How does a protein grip a surface made largely of small side chains and backbone? This site on a Trueperella methylated-DNA--protein-cysteine methyltransferase offers helices rich in alanine and glycine, loops bearing serine and threonine, and a few charges. A binder must cover the nonpolar patches while satisfying the polar groups between them.

The target: MYTTYLSPIGRLIINDDGVLRGLWTEDNAPSVVSTRPATGPVATWLDAYFAGENPPVTFPVEPEGTEFQQAVWEALRDIPYGQTRTYGQLAAAVGKSLARSTSARAIGTALGKNPILIVVPCHRVVGADGTLTGYAGGLERKRALLALENAPLRS

The starting design, a 91-residue minibinder: QNYYDLGYDILFALDDGMTWEEIVEKYGKKTIEDMLDYMYNEMPDEEFDFFFDMLDAEFEDEEFYEENKEAYEAYKKLAEEVREKRKARNA

Modelled complex:
Amino acid sequence: MYTTYLSPIGRLIINDDGVLRGLWTEDNAPSVVSTRPATGPVATWLDAYFAGENPPVTFPVEPEGTEFQQAVWEALRDIPYGQTRTYGQLAAAVGKSLARSTSARAIGTALGKNPILIVVPCHRVVGADGTLTGYAGGLERKRALLALENAPLRS
Amino acid sequence: QNYYDLGYDILFALDDGMTWEEIVEKYGKKTIEDMLDYMYNEMPDEEFDFFFDMLDAEFEDEEFYEENKEAYEAYKKLAEEVREKRKARNA
């Protein structure tokens, strides 16, 4: 079921039918038509998150994707609120998880295809010099999320 | 200077479609050369092997390789020179 949530970073589209499967910015969401406002535990979580809190994720989160994509997204979920990781740190974590080689392009593609923004925190991966590259929701939104979390950015 | 992370940042910048000229402009020719020296002189074997396994995997994906082929080949050429020198040193 697709719903909308009005957030400080714009309108968000949510796919939740008892399991969270999608959370996108409006311009990056699947082609769906919905004006139904979001309610329930995901909306409550977003309320707390955008209030500057670190709420626990208590609802099921099941992004759909390949085994490789799942490994990348699971590595992202290990990045704590208010922290960042470099691309090299992410690559090492994914390599350990899969016990095999992978490519930066494959990881980058999985990052861009993250179907559950914010809750699967791809915005927390930054360049070693603190520069922001690639984010499905756009670089201004990535910067805003990191600032909300008080995450270290390159000064 | 975090040269370990710079090696990966360049790979992900290539994935983001940056040309080699743009990468050199962003990071600086000397900084890239210093990173390559780090890979030769200082990078631990385990990290070195993993980085190059990852680099090799970039060229196995024909679809993505074609999108930014010239930039990937420029980086690969520099990195392969380091790998060959290091292999010869350890022989």

Every structure and binding effect here is computed, not measured, and may be mistaken. Each round mutates the binder and compares the result with the parent sequence, the best design so far.

## Round 1: Glu58 and Phe64

Glu58 hydrogen-bonds to the backbone of the target's Ala104 and Arg105, and Phe64 lies against that arginine. Does Glu58Asp + Phe64Leu raise predicted binding? It doesn't; it lowers it sharply. No reliable bound arrangement emerges, and neither mutation can be blamed alone.

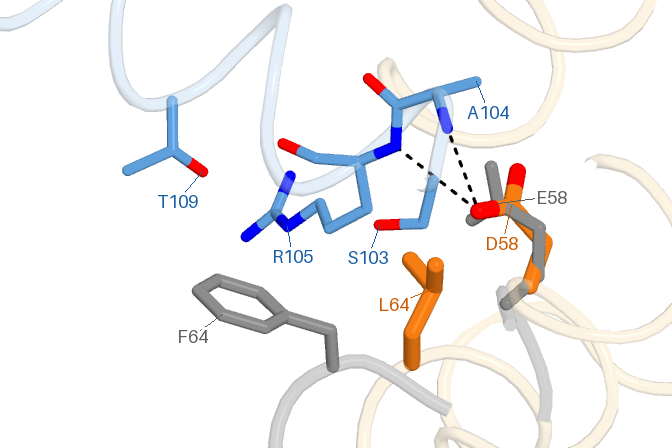
Glu58Asp + Phe64Leu near the target's Ser103, Ala104 and Arg105, with old side chains gray, new ones orange and target residues blue. Each close-up shows one of several predicted models, with close polar atoms joined by dashes; the text follows the consensus of the predictions, so the two can differ.

## Round 2: Phe64

Take just the ring against the target's Arg105. Is Phe64Asn expected to increase affinity? No; a large decrease is expected. The binder's placement becomes uncertain, perhaps because this parent depends on the ring covering the arginine.

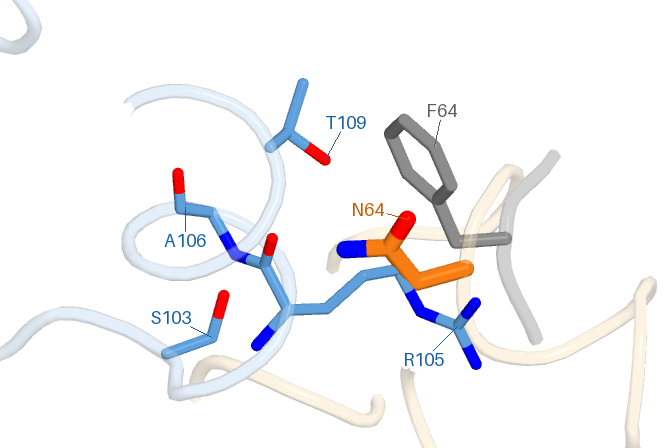
Phe64Asn overlaid on the earlier pose, near the target's Arg105.

## Round 3: Glu63 and Phe64

Glu63, beside Phe64 in helix 5, has no stable target contact. How does Glu63Lys + Phe64Leu look for predicted binding? Very poor, with no dependable docking. Besides removing the ring, it puts positive charge near the target's Arg105, which may repel it.

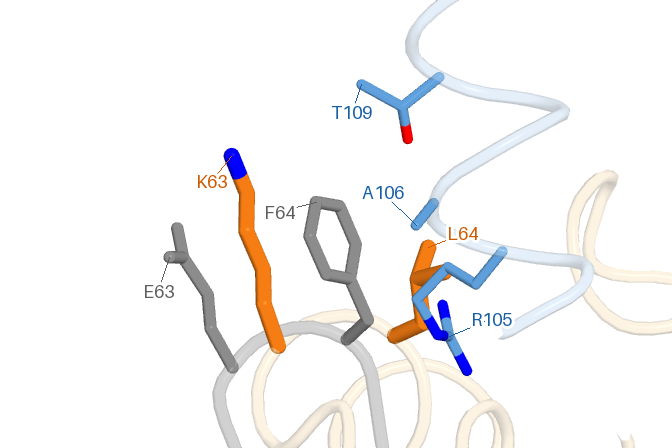
Glu63Lys + Phe64Leu overlaid on the earlier pose, near the target's Arg105 and Thr109.

## Round 4: Met54

Met54, in helix 4, nestles against the target's Ala91 and Thr102 through Ala104. Is predicted binding lost with Met54Ile? Yes, it declines steeply, and the complex is poorly defined. Branched isoleucine probably cannot follow this surface as flexible methionine does.

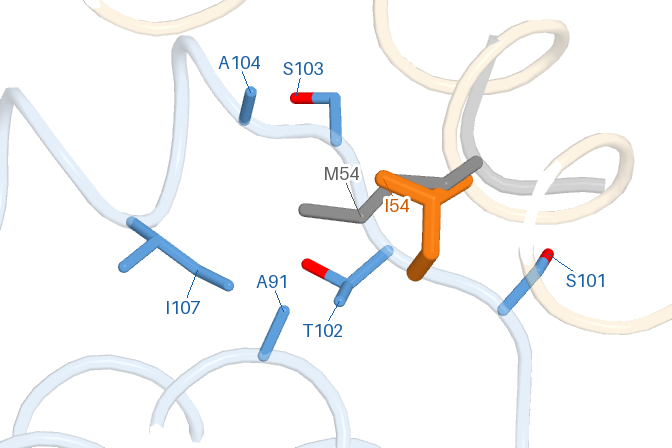
Met54Ile overlaid on the earlier pose, near the target's Ala91, Thr102, Ser103 and Ala104.

## Round 5: Asp15 and Glu58

Asp15, in helix 1, touches the target's Arg105, whose backbone Glu58 binds. Say whether Asp15Ser + Glu58Asp raises predicted binding. It does, and the pair joins the parent sequence. Ser15 touches the target's Ala104 as well as Arg105, while Asp58 keeps the backbone hydrogen bonds. A carboxylate suits the exposed amides at the start of a target helix, and the smaller residues may fit more closely, though their contributions cannot be separated.

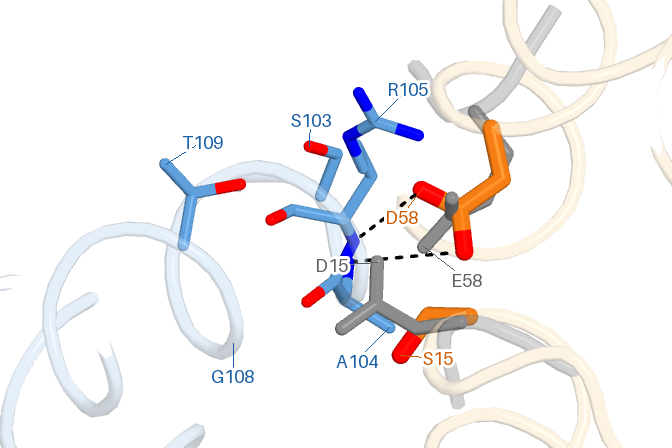
Asp15Ser + Glu58Asp near the target's Ser103, Ala104 and Arg105.

## Round 6: Phe64

In this parent, Phe64 still rests on the target's Arg105. Should Phe64Ser increase affinity? No; essentially no change is expected, and Phe64 stays. Serine touches the arginine and hydrogen-bonds to it, which may compensate for the ring. Asparagine was tried in a different parent, so the two are not directly comparable.

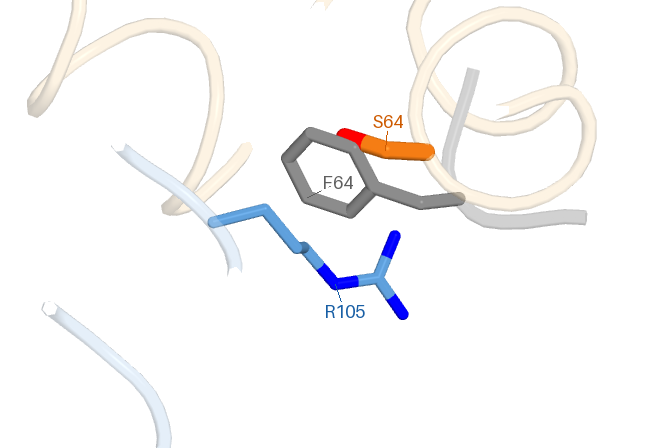
Phe64Ser beside the target's Arg105.

## Round 7: Tyr8 and Met54

Tyr8 covers the target's Gly88 and Ala91, and Met54 shares that alanine. What is the binding forecast for Tyr8His + Met54Val? Poor; it deteriorates greatly, with no trustworthy placement. Valine may repeat isoleucine's branching problem, and histidine offers less nonpolar surface than tyrosine.

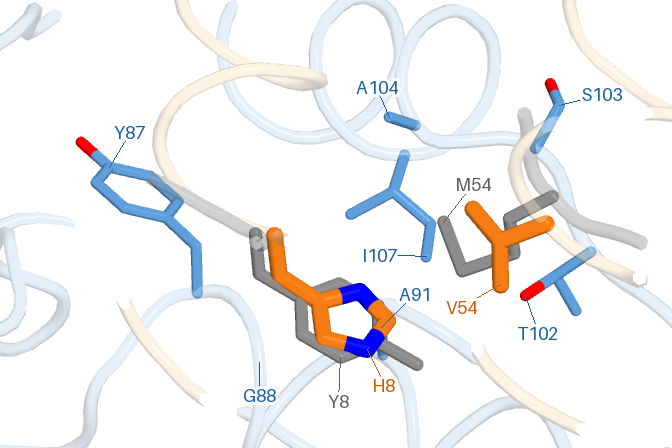
Tyr8His + Met54Val near the target's Gly88, Ala91 and Ala104.

## Round 8: Phe64 and Glu67

Phe64 touches the target's Arg105, and Glu67 forms a salt bridge with it. Is binding lost with Phe64Leu + Glu67Gln? Yes, a large decline is predicted. Leucine still reaches the arginine, but neutral glutamine makes no lasting contact. The missing charge pair is a plausible cause, though every leucine variant at 64 has fared badly.

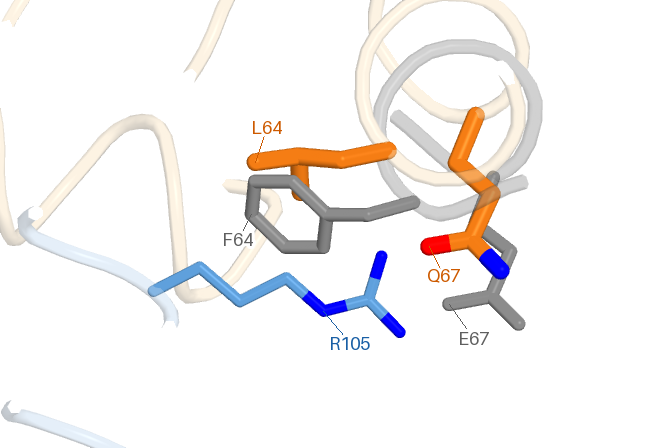
Phe64Leu + Glu67Gln beside the target's Arg105.

## Round 9: Asp5 and Phe64

Asp5 hydrogen-bonds to the target's Thr86 and touches Ala128, while Phe64 meets Arg105. Does Asp5Tyr + Phe64Glu raise modelled binding? It doesn't; it lowers it drastically, leaving the docking unresolved. Tyrosine may be too bulky for aspartate's polar niche, but the glutamate could also be responsible.

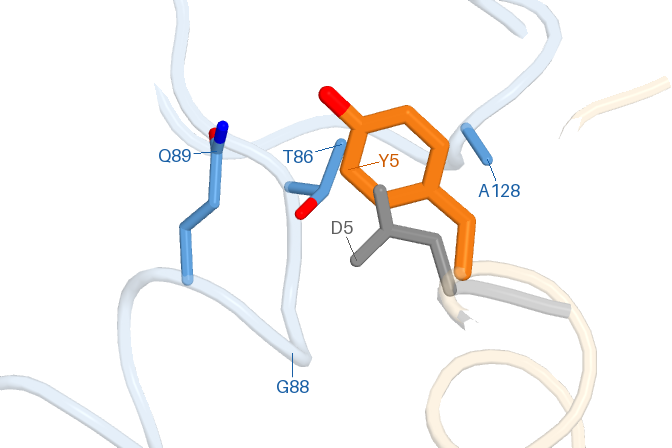
Asp5Tyr overlaid on the earlier pose, near the target's Thr86 and Ala128.

## Round 10: Lys26 and Ala57

Lys26, in helix 2, contacts the target's Thr131, and Ala57 sits against its Ser103. Is Lys26Arg + Ala57Asn expected to increase affinity? Yes, an increase is expected, and both are carried forward. Arg26 only grazes the target's Asp129, Thr131 and Thr133. Asn57 hydrogen-bonds to the target's Ser101 and the Thr102 backbone. An amide suits this polar loop and seems the likelier contributor, though it is not tested alone.

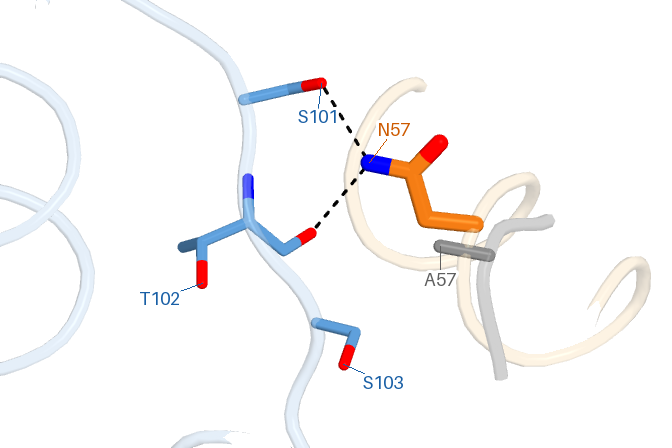
Ala57Asn beside the target's Ser101, Thr102 and Ser103.

## Round 11: Tyr72

Tyr72, in helix 6, makes no persistent contact with the target. How does Tyr72Leu look? Promising: predicted binding improves, and Leu72 enters the parent sequence. Leucine also stays clear of the target, and Asp58 loses a hydrogen bond to the target's Ser103. The contacts don't explain the gain.

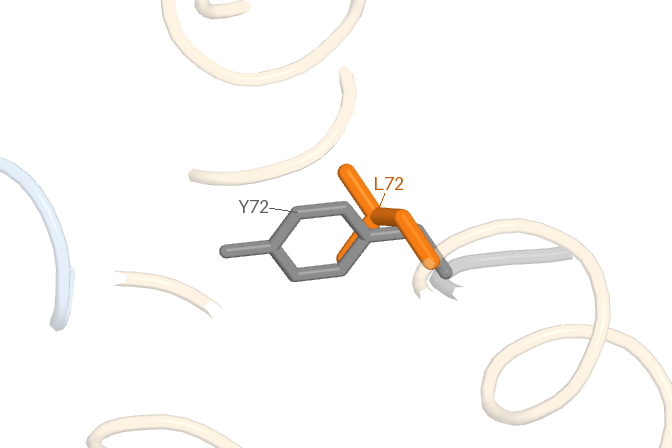
Tyr72Leu, with no target residue close enough to draw.

## Round 12: Tyr4 and Asp9

Tyr4 brushes the target's Gly88. Asp9 touches the target's Gly127 and hydrogen-bonds to the Ala128 backbone, despite the like charge of nearby Asp129. Does predicted binding suffer with Tyr4His + Asp9Ile? Yes, severely. His4 has no stable contact, and Ile9 retains only Gly127. Losing the backbone bond may outweigh both the relief from repulsion and the new contacts made by binder residues Asn2 and Asp5.

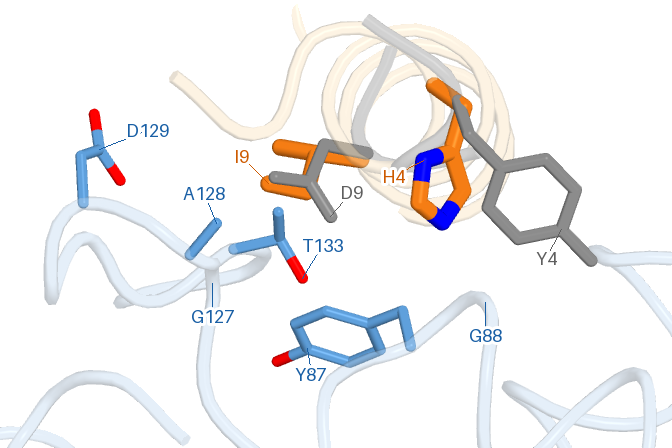
Tyr4His + Asp9Ile near the target's Gly88, Gly127, Ala128 and Asp129.

## Round 13: Phe50 and Leu72

Phe50 spreads across the target's Ala91, Ala92, Gly95 and Ser101, while Leu72 lies off the interface. Say whether Phe50Ala + Leu72Tyr raises predicted binding. It doesn't; it falls a long way. Neither new residue holds on to the target. Alanine presumably leaves the flat patch bare, and restoring tyrosine also undoes the preceding gain.

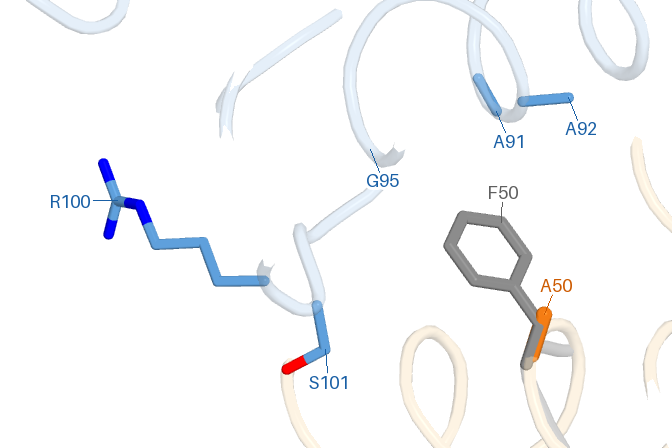
Phe50Ala near the target's Ala91, Ala92, Gly95 and Ser101.

## Round 14: Phe50 and Asp53

A helical turn from Phe50 and its alanine-rich patch, Asp53 skims the target's Ser101 and Thr102. Would Phe50Leu + Asp53Asn increase affinity? No; a decrease is expected. Leu50 reaches only the target's Ala92. Asn53 hydrogen-bonds to the target's Ala99 backbone, but Asn57 loses its bond to Ser101. As with alanine, reduced coverage at 50 probably contributes.

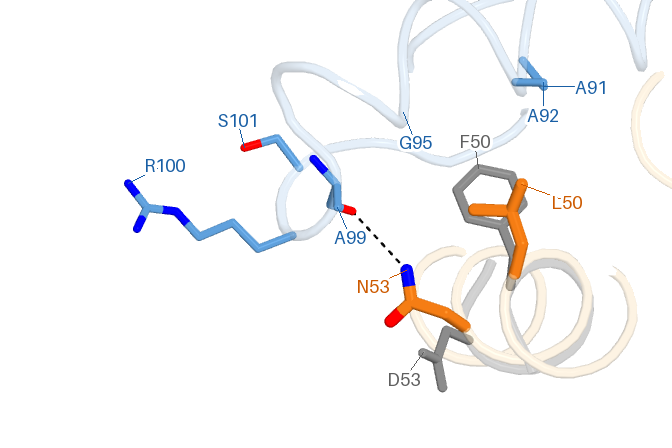
Phe50Leu + Asp53Asn near the target's Ala92, Ala99 and Ser101.

## Round 15: Asn57 and Asp58

Asn57 and Asp58 hydrogen-bond along the target's Ser101 to Arg105 stretch. How does Asn57Ala + Asp58Glu, restoring both original residues, look? Poor; modelled binding deteriorates greatly. Glu58 keeps aspartate's contacts, but Ala57 merely leans on the target's Ser103. The lost hydrogen bonds are the most visible explanation, though glutamate's extra length may matter too.

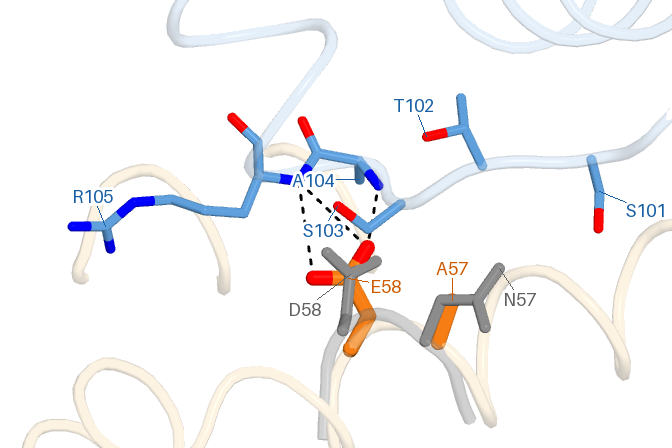
Asn57Ala + Asp58Glu along the target's Ser101 to Arg105.

## Round 16: Phe12 and Phe64

Phe12 fits against the target's Tyr87, Ala104 and Ile107, and Phe64 against Arg105. Is binding lost with Phe12Leu + Phe64Met? Yes, a steep decline is predicted. Met64 still meets the arginine, but Leu12 keeps only Tyr87. Elsewhere, Tyr4 and Tyr8 gain contacts while Phe50 and Met54 shed some, suggesting that the binder shifts when this hydrophobic spot is underfilled.

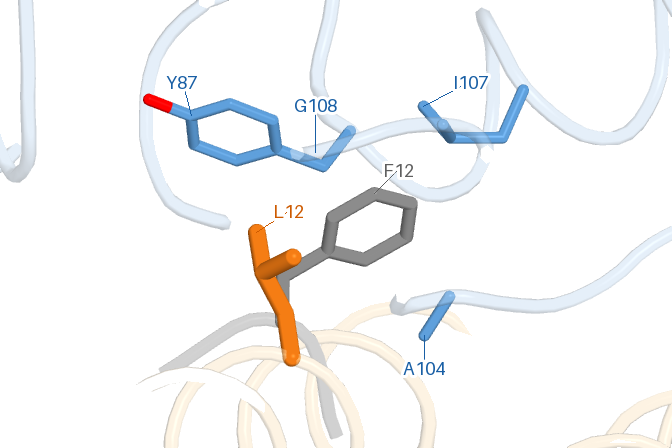
Phe12Leu near the target's Tyr87, Ala104 and Ile107.

## Round 17: Asp53 and Asn57

Asp53 lightly touches the target's Ser101 and Thr102, to which Asn57 hydrogen-bonds. Does Asp53Glu + Asn57Glu raise predicted binding? It doesn't; it lowers it. Glu53 remains marginal. Glu57 lies along the loop and bonds to Ser101, but not to the Thr102 backbone, perhaps because it lacks asparagine's side-chain hydrogen-bond donor.

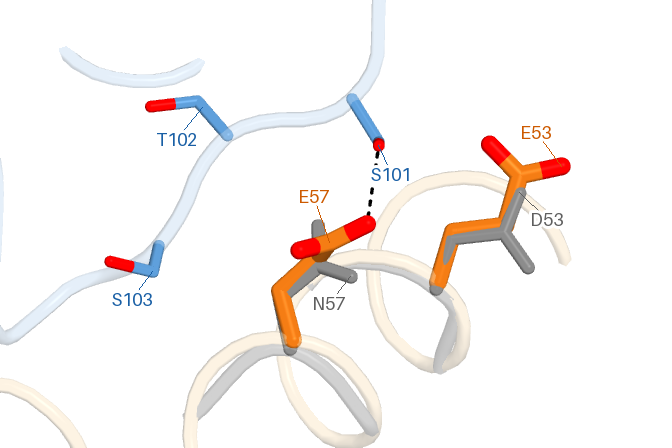
Asp53Glu + Asn57Glu beside the target's Ser101, Thr102 and Ser103.

## What the target wants

The best design comes from round 11 and carries Asp15Ser + Lys26Arg + Ala57Asn + Glu58Asp + Tyr72Leu. It is predicted to bind far better than the start, with a confidently modelled interface.

Its sequence: QNYYDLGYDILFALSDGMTWEEIVERYGKKTIEDMLDYMYNEMPDEEFDFFFDMLDNDFEDEEFYEENKEALEAYKKLAEEVREKRKARNA

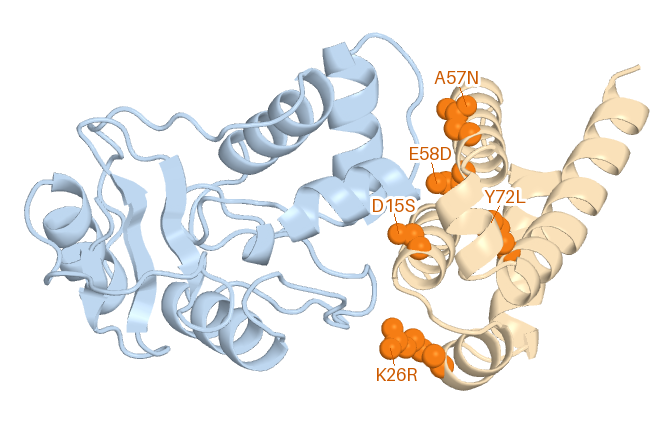
The final complex, with the target pale blue, the binder pale orange and side chains that differ from the start as orange spheres.

So what do the predictions favor? Over the target's helices, they favor broad nonpolar side chains: Tyr8 on Gly88 and Ala91, Leu11 on Ala104, Phe12 on Tyr87, Ala104 and Ile107, and Phe50 across Ala91, Ala92 and Gly95, with flexible Met54 between helix and loop.

Along the loops and exposed backbone, they favor short hydrogen-bonding groups: Asp5 for the target's Thr86, Asp9 for Ala128, Asn57 for Ser101 and Thr102, and Asp58 for Ala104 and Arg105. The target's Arg105 takes salt bridges from Glu63 and Glu67, with Phe64 alongside, although serine at 64 does about as well in the one parent tested. Leu72 is favored for reasons the interface doesn't reveal.

The predictions discourage branching at binder position 54, smaller side chains at 8, 12 and 50, loss of the polar groups at 5, 9 and 57, and removal of negative charge near the target's Arg105. Apart from Met54Ile, these warnings rest on paired mutations, so the share of each position remains uncertain.